Substitutions in a minibinder against a Sodalis flagellar protein

The target is a flagellar protein from Sodalis.

Target sequence: MGLQRRAPGPMWWLMGLLAIAPAARAADGAWQGNGTQLILSQRGSSVAGPALRPHNLLPAGAVVTSIAWHIESERPLPSGVRLALCLGERCFFPDGLAGRNLALAGHPAGNPATLRLKWPGRGAVVPPVRLLRYWVLINYRSPGSRAAPGDAAR

Starting binder sequence: ITKEEAKELLQEIYNGLSSQMSEKEAKKFKSMLDSHLKKMFKDKPNGEVSDYDFYKEFFKDLRKFLEELKQ

Predicted starting complex, target first:
Amino acid sequence: MGLQRRAPGPMWWLMGLLAIAPAARAADGAWQGNGTQLILSQRGSSVAGPALRPHNLLPAGAVVTSIAWHIESERPLPSGVRLALCLGERCFFPDGLAGRNLALAGHPAGNPATLRLKWPGRGAVVPPVRLLRYWVLINYRSPGSRAAPGDAAR
Amino acid sequence: ITKEEAKELLQEIYNGLSSQMSEKEAKKFKSMLDSHLKKMFKDKPNGEVSDYDFYKEFFKDLRKFLEELKQ
Repeated sequence: MGLQRRAPGPMWWLMGLLAIAPAARAADGAWQGNGTQLILSQRGSSVAGPALRPHNLLPAGAVVTSIAWHIESERPLPSGVRLALCLGERCFFPDGLAGRNLALAGHPAGNPATLRLKWPGRGAVVPPVRLLRYWVLINYRSPGSRAAPGDAAR
Repeated sequence: ITKEEAKELLQEIYNGLSSQMSEKEAKKFKSMLDSHLKKMFKDKPNGEVSDYDFYKEFFKDLRKFLEELKQ
């Protein structure tokens, strides 16, 4: 019958946070995933990393507020290489190897995240394009104080 | 990104990611996020940092922190 946990220590932090975030309209949290090596050795083909999923169950109806990324590439990406970050079947195209985007705001936050890499055309890629590791971070909010906006105004 | 916007974002990241950490790890994570915020705005206490630069440095620090946790 014990109570869950007794960690009363940082109550001062909670008070400060409440003063800054007056409504629960802001994102409630974030989840992150990372992938390892992803290699593109053939033009015309698309390669994709594994589906990244939250480690913990998200609140029902949680929606994306933004997606941030960082990609470590062995070499600068050749011109024409396309990156896509997909959440389920919805994708956006990062402008570079690090950044943040609102294009998928409003979509279900718990859908699997996948990084894809493609270089249109034909022929072998020599030397291959090699992503050494990559990270995605999905900010989200619970359905509590929001309408249902697919707002990408930013 | 302003410093206030960065604080809100980092709090959101903390709330989400700390659920995957022990209580001790979460405290260290909070300290790392606070240090990152101070570092990024050290020379521009009331200015803005570009989103690209903020996230580039943020993920560099985050990657290092998370790799150390996996050790």

Every structure and binding outcome described here comes from computational prediction, not from measurement.

Step 1. Leu17Lys, in helix 1 of the binder, is predicted to improve binding greatly over the starting design. The leucine rests against target Leu137, whereas the lysine lies along target Ala30 and forms a hydrogen bond to Gln32. A hydrocarbon stem with a polar tip plausibly suits this mixed surface. Binder Glu12, Ser19 and Gln20 also gain hydrogen bonds, to target Ser66, the Asp28 backbone and Tyr140 respectively, while binder Tyr55 leaves target Arg100. This variant becomes the running best.

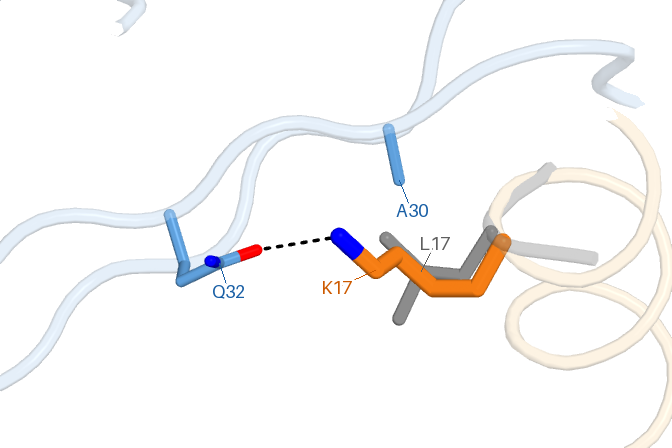
Leu17Lys near target Ala30 and Gln32, with the old binder laid onto the new pose, the old side chain gray, the new one orange and target residues blue. These views use one predicted model apiece and draw its polar contacts as dashes; the text goes by what most predictions agree on, which may be fewer bonds.

Step 2. With Tyr52Arg, in helix 3, the design comes out far behind in the prediction. The tyrosine sits against target His70, Leu97 and Ala98, but the arginine variant cannot be placed reliably on the target. A flexible, charged chain is probably a poor replacement for a ring on this largely nonpolar patch. Tyr52 stays.

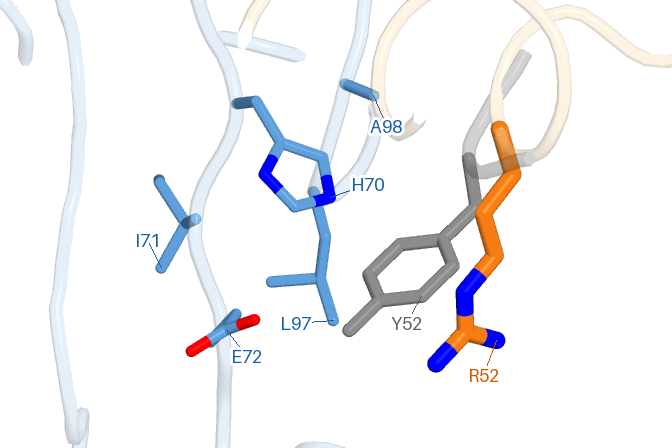
Tyr52Arg with target His70, Glu72, Leu97 and Ala98.

Step 3. Lys56Leu, also in helix 3, ranks lower than the running best and is dropped. Both side chains contact target His70. The leucine also reaches target Glu72, and the backbone of binder Tyr52 gains a hydrogen bond to His70. These additions bring no net benefit, perhaps because an acidic neighbor is better matched by lysine than by a hydrocarbon.

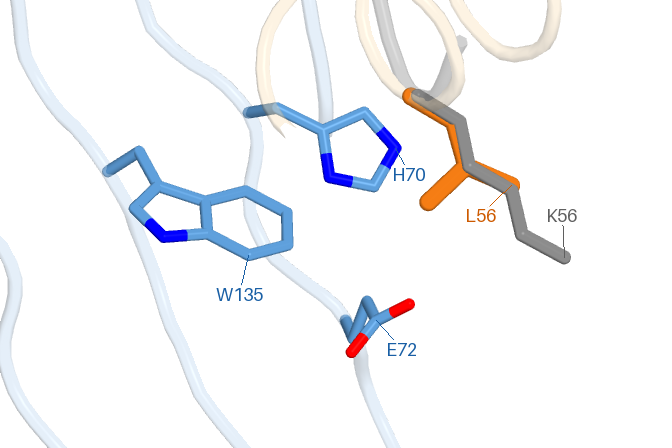
Lys56Leu beside target His70, Glu72 and Trp135.

Step 4. The helix 3 substitution Tyr55Gln is expected to reduce affinity sharply. The tyrosine covers target Ala68, His70, Ala98 and Gly99, while the glutamine variant's position is too uncertain to assign contacts. Small residues such as alanine and glycine leave room for a broad ring, which glutamine probably cannot replace. The tyrosine is retained.

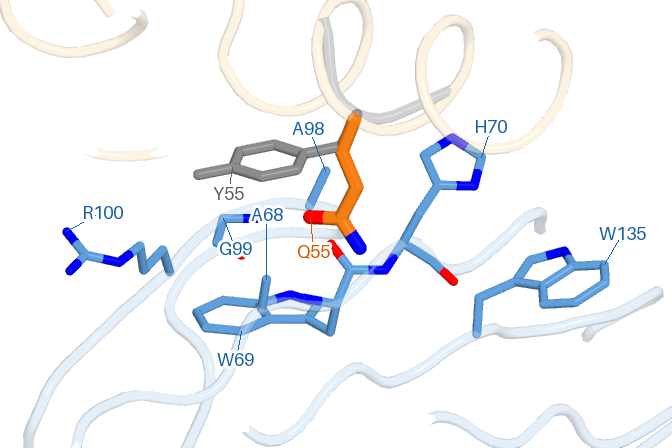
Tyr55Gln, laid onto the earlier design's pose, with target Ala68, His70, Ala98 and Gly99.

Step 5. Tyr52Phe, which removes only a hydroxyl group, ranks far lower. The ring still meets target Leu97 and Ala98 but loses His70, while binder Tyr55 regains target Arg100. The hydroxyl may help the side chain span the distance from the nonpolar patch to the histidine, although no hydrogen bond from it is modelled. The running best is unchanged.

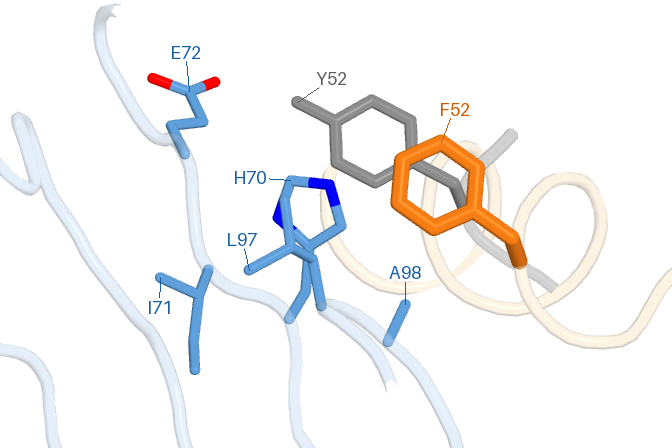
Tyr52Phe alongside target His70, Leu97 and Ala98.

Step 6. Ile13Val, in helix 1, comes out ahead in the prediction and is carried forward. Both residues lean on target Leu137, so the contacts do not explain the gain. Valine keeps the branched, nonpolar character with one carbon fewer and may simply fit more easily.

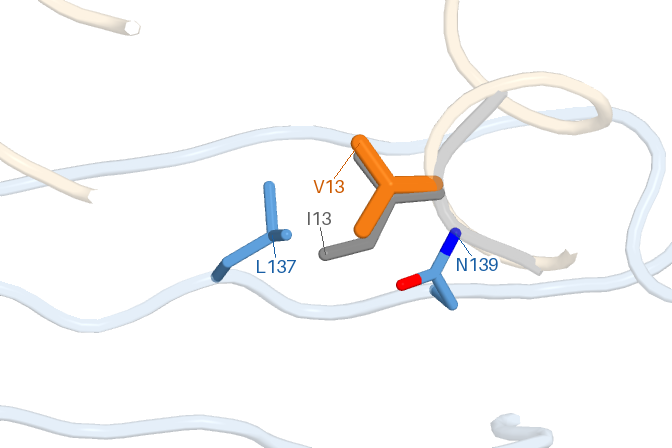
Ile13Val near target Leu137 and Asn139, with the old binder laid onto the new pose.

Step 7. The charge reversal Arg63Glu, in helix 3, is computed to be favorable. The arginine lies against target Trp135, whereas the glutamate only grazes that residue and Asn34. Elsewhere, binder Asn15 gains contact with target Asp28 and binder Asp51 with target Ala98, while binder Glu12 loses target Ala27. With no strong interaction at position 63 itself, the benefit may be indirect. Glu63 joins the running best.

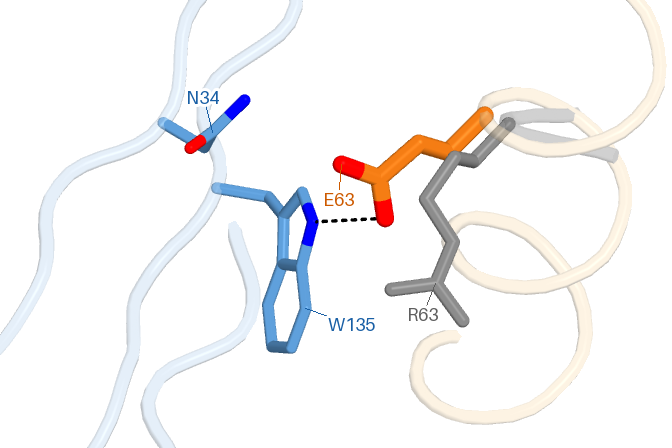
Arg63Glu with target Asn34 and Trp135.

Step 8. Phe58Met, in helix 3, is predicted to impair binding severely. The phenylalanine presses against target Leu137, which the methionine scarcely reaches, and binder Asn15 loses target Asp28. Both side chains are hydrophobic, so the ring's bulk and rigidity seem to be what matter. Phe58 is kept.

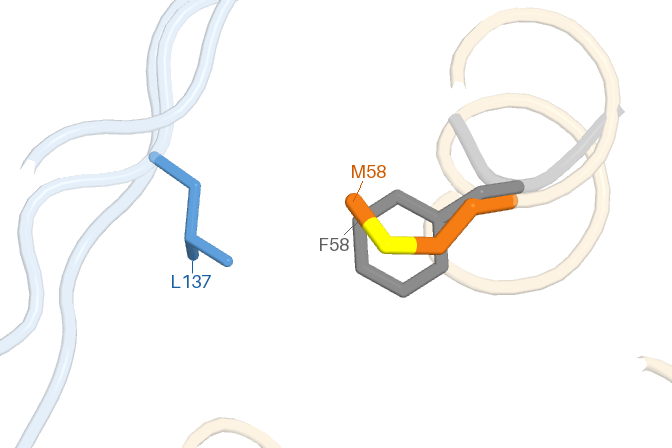
Phe58Met next to target Leu137.

Step 9. Shortening a helix 1 side chain by Glu12Asp puts the design far behind in the prediction. The glutamate forms hydrogen bonds to target Thr65 and Ser66, makes a salt bridge with Arg100 and touches Asn139. Aspartate keeps the salt bridge and hydrogen bonds to Asn139, but gives up Thr65 and Ser66. Binder Asn15 and Asp51 also lose their contacts with target Asp28 and Ala98. Charge alone appears insufficient without the reach to span this polar cluster, and Glu12 remains.

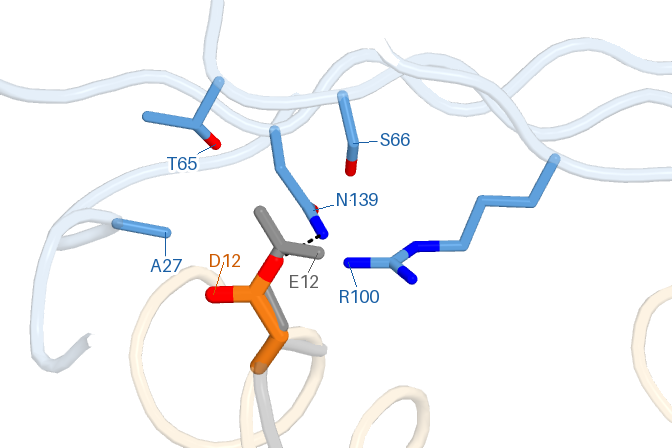
Glu12Asp among target Thr65, Ser66, Arg100 and Asn139.

Step 10. Gly16Tyr in helix 1 and Tyr52Ser in helix 3 together rank far lower, and neither is kept. In the running best, Gly16 skims target Asp28, Gly29 and Ala30, and Tyr52 contacts target His70 and Leu97. The variant yields no dependable binding arrangement. A large ring at position 16 may crowd the target strand, and serine may leave the Tyr52 site uncovered, but this step cannot separate the two effects.

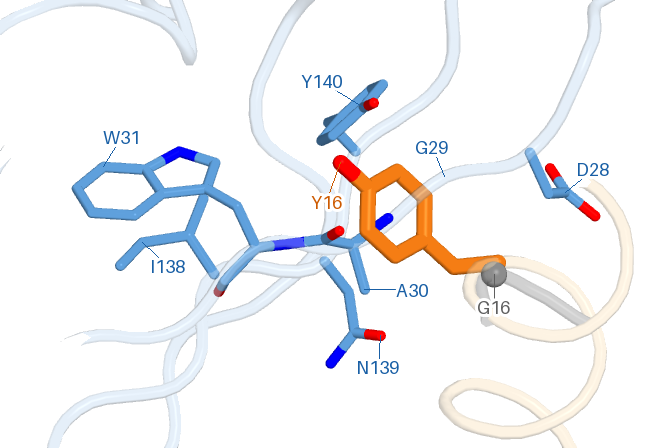
Gly16Tyr, laid onto the earlier design's pose, with target Asp28, Gly29, Ala30 and Tyr140.

Step 11. The helix 1 pair Leu9Pro and Glu12Pro is computed to be highly unfavorable. Leu9 rests on target Arg100, whereas Pro9 only brushes Arg100, Leu137 and Asn139. Pro12 touches target Ala27, Ala30 and Asn139 but lacks the glutamate's hydrogen bonds and salt bridge. The binder shifts, and its Lys17 and Ser19 lose their target partners. New contacts, including a salt bridge from binder Glu8 to target Arg100, do not compensate. Proline has no backbone amide hydrogen and probably disturbs the helix as well. Both substitutions are discarded.

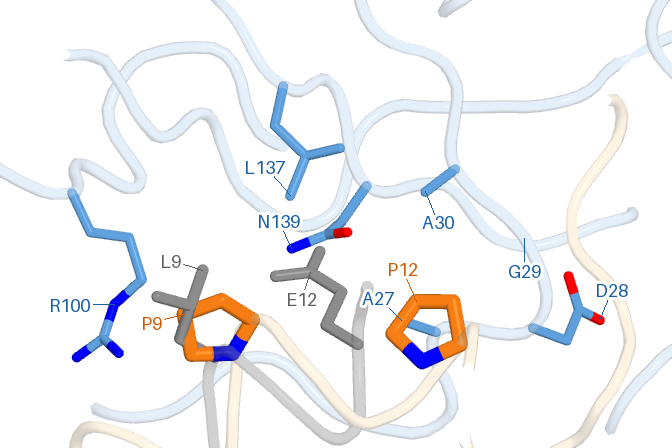
Leu9Pro and Glu12Pro near target Ala27, Ala30, Arg100 and Asn139, with the old binder laid onto the new pose.

Step 12. Leu66Lys, late in helix 3, is expected to reduce affinity greatly. The leucine lies against target Gln32, whereas the lysine makes only glancing contact with target His55. Binder Glu12 gains target Ala27, and binder Asn15 loses target Asp28. The charged chain may prefer solvent to the surface that leucine covers. Leu66 stays.

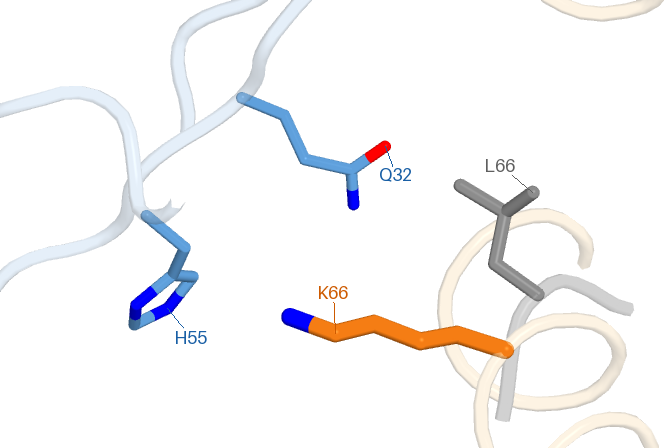
Leu66Lys with target Gln32 and His55.

Step 13. Combining Tyr52Trp with Lys56Asn in helix 3 leaves the design far behind in the prediction. Tryptophan meets target His70 and Leu97, as tyrosine does, and asparagine keeps the lysine's His70 contact while adding a hydrogen bond to it. Only the contact of binder Asp51 with target Ala98 disappears, which hardly explains so large a drop. Neither substitution can be blamed alone, and neither is adopted.

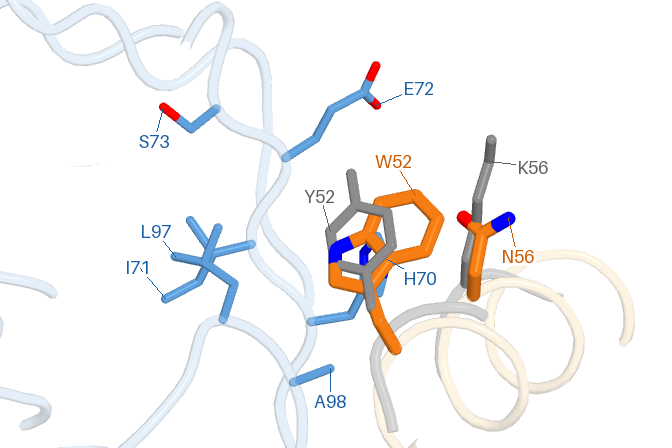
Tyr52Trp and Lys56Asn beside target His70, Glu72 and Leu97.

Step 14. Leu9Asp, in helix 1, is predicted to impair binding. The aspartate preserves the leucine's contact with target Arg100 and adds a salt bridge to it. However, the binder shifts, and target Ala98 now meets binder Tyr52 instead of Tyr55. Since binder Glu12 pairs with that arginine in the running best, another carboxylate may not repay the cost of shedding its water. The running best stands.

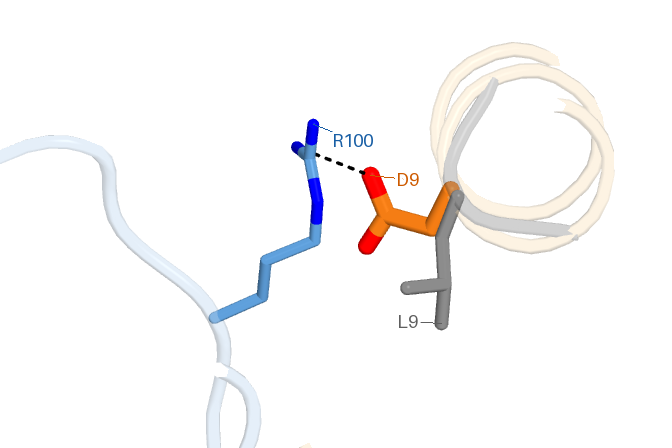
Leu9Asp next to target Arg100, with the old binder laid onto the new pose.

Step 15. Leu9Phe and Asn15Arg, both in helix 1, are together expected to enhance affinity. Where leucine meets only target Arg100, phenylalanine also reaches Ala68 and Leu137. Arginine keeps the asparagine's contact with target Asp28 and adds a salt bridge, though it comes near the like charge of target Arg141. Binder Asp51 loses target Ala98, and binder Tyr55 loses target His70. Wider nonpolar contact, the new ion pair or both could underlie the gain. Both substitutions enter the running best.

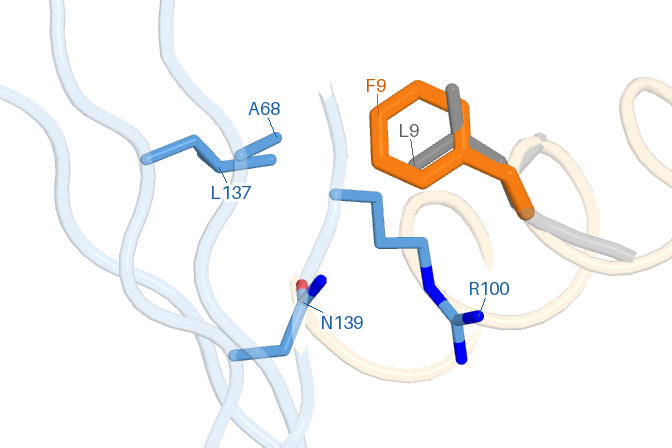
Leu9Phe among target Ala68, Arg100, Leu137 and Asn139.

Step 16. With Phe59Met and Glu63Met in helix 3, the design ranks about level with the running best. Met59 keeps the phenylalanine's contacts with target Trp69, His70, Trp135, Val136 and Leu137 but misses Ala68. Met63 settles against target Gln32 and Trp135, where glutamate makes little contact. Binder Lys60 gains target His70, and binder Arg15 meets the similarly charged target Arg25. Meanwhile, binder Phe9, Gln20 and Tyr52 lose interactions with target Leu137, Tyr140 and His70 respectively. Gains and losses may cancel, and the pair is not carried forward.

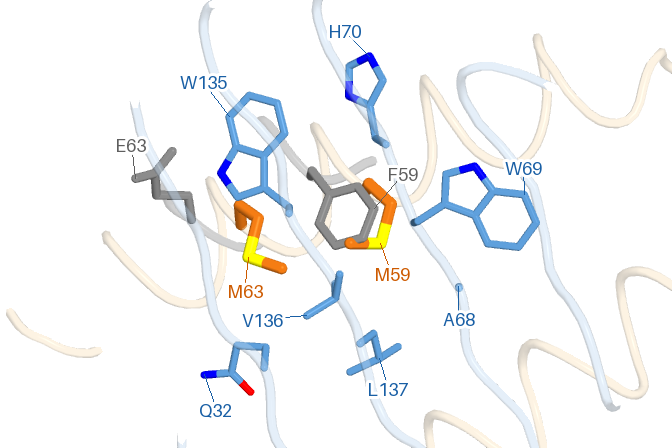
Phe59Met and Glu63Met with target Gln32, Ala68, His70, Trp135 and Leu137.

Step 17. Phe9Ile, in helix 1, is computed to be roughly neutral. Isoleucine retains target Arg100 but loses Ala68 and Leu137, while binder Tyr55 recovers target His70. The ring's extra contacts therefore seem dispensable. This hints that Arg15 contributes to the gain in step 15, although Asn15Arg is never tested alone. Phe9 remains.

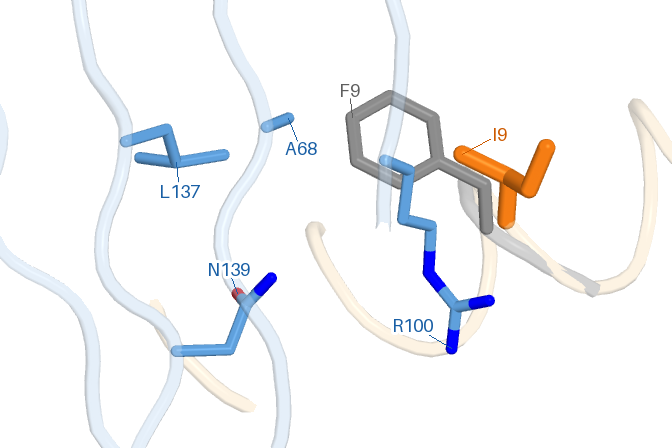
Phe9Ile near target Ala68, Arg100 and Leu137.

The best design overall is that of step 15, which carries Leu9Phe, Ile13Val, Asn15Arg, Leu17Lys and Arg63Glu and ranks far higher than the start in the prediction.

Final binder sequence: ITKEEAKEFLQEVYRGKSSQMSEKEAKKFKSMLDSHLKKMFKDKPNGEVSDYDFYKEFFKDLEKFLEELKQ

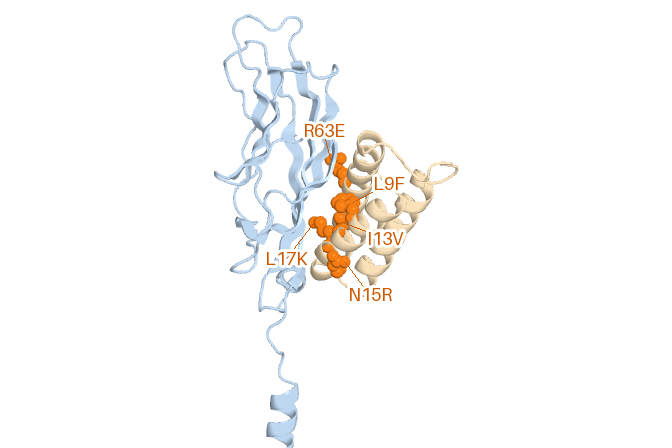
The whole final complex, with the target pale blue, the binder pale orange and side chains that differ from the start as orange spheres.

Against this target, the predictions favor a binder with a largely polar face on helix 1 and an aromatic one on helix 3. On helix 1, they favor a glutamate at position 12, long enough to link target Thr65, Ser66 and Arg100, and a lysine at 17 for target Ala30 and Gln32. Binder Ser19 and Gln20 add hydrogen bonds, and Arg15 pairs with target Asp28. Valine is preferred to isoleucine at 13, and position 9 does well with a sizeable nonpolar residue, aromatic or not.

On helix 3, the predictions favor tyrosines at 52 and 55 over the target patch around Ala98, phenylalanine at 58 against target Leu137, lysine at 56 beside target His70, and leucine at 66 against target Gln32. Binder Phe59 spans the target strands bearing His70 and Trp135, though methionines at 59 and 63 together are tolerated. Glutamate is preferred to arginine at 63.

The predictions disfavor losing the rings at 52, 55 or 58, shortening Glu12, and placing aspartate at 9 or lysine at 66. Prolines in helix 1 and bulk at Gly16 also look risky, though they are tested only in paired substitutions. Even a conservative change can be costly here, and an added salt bridge or hydrogen bond does not ensure better predicted binding.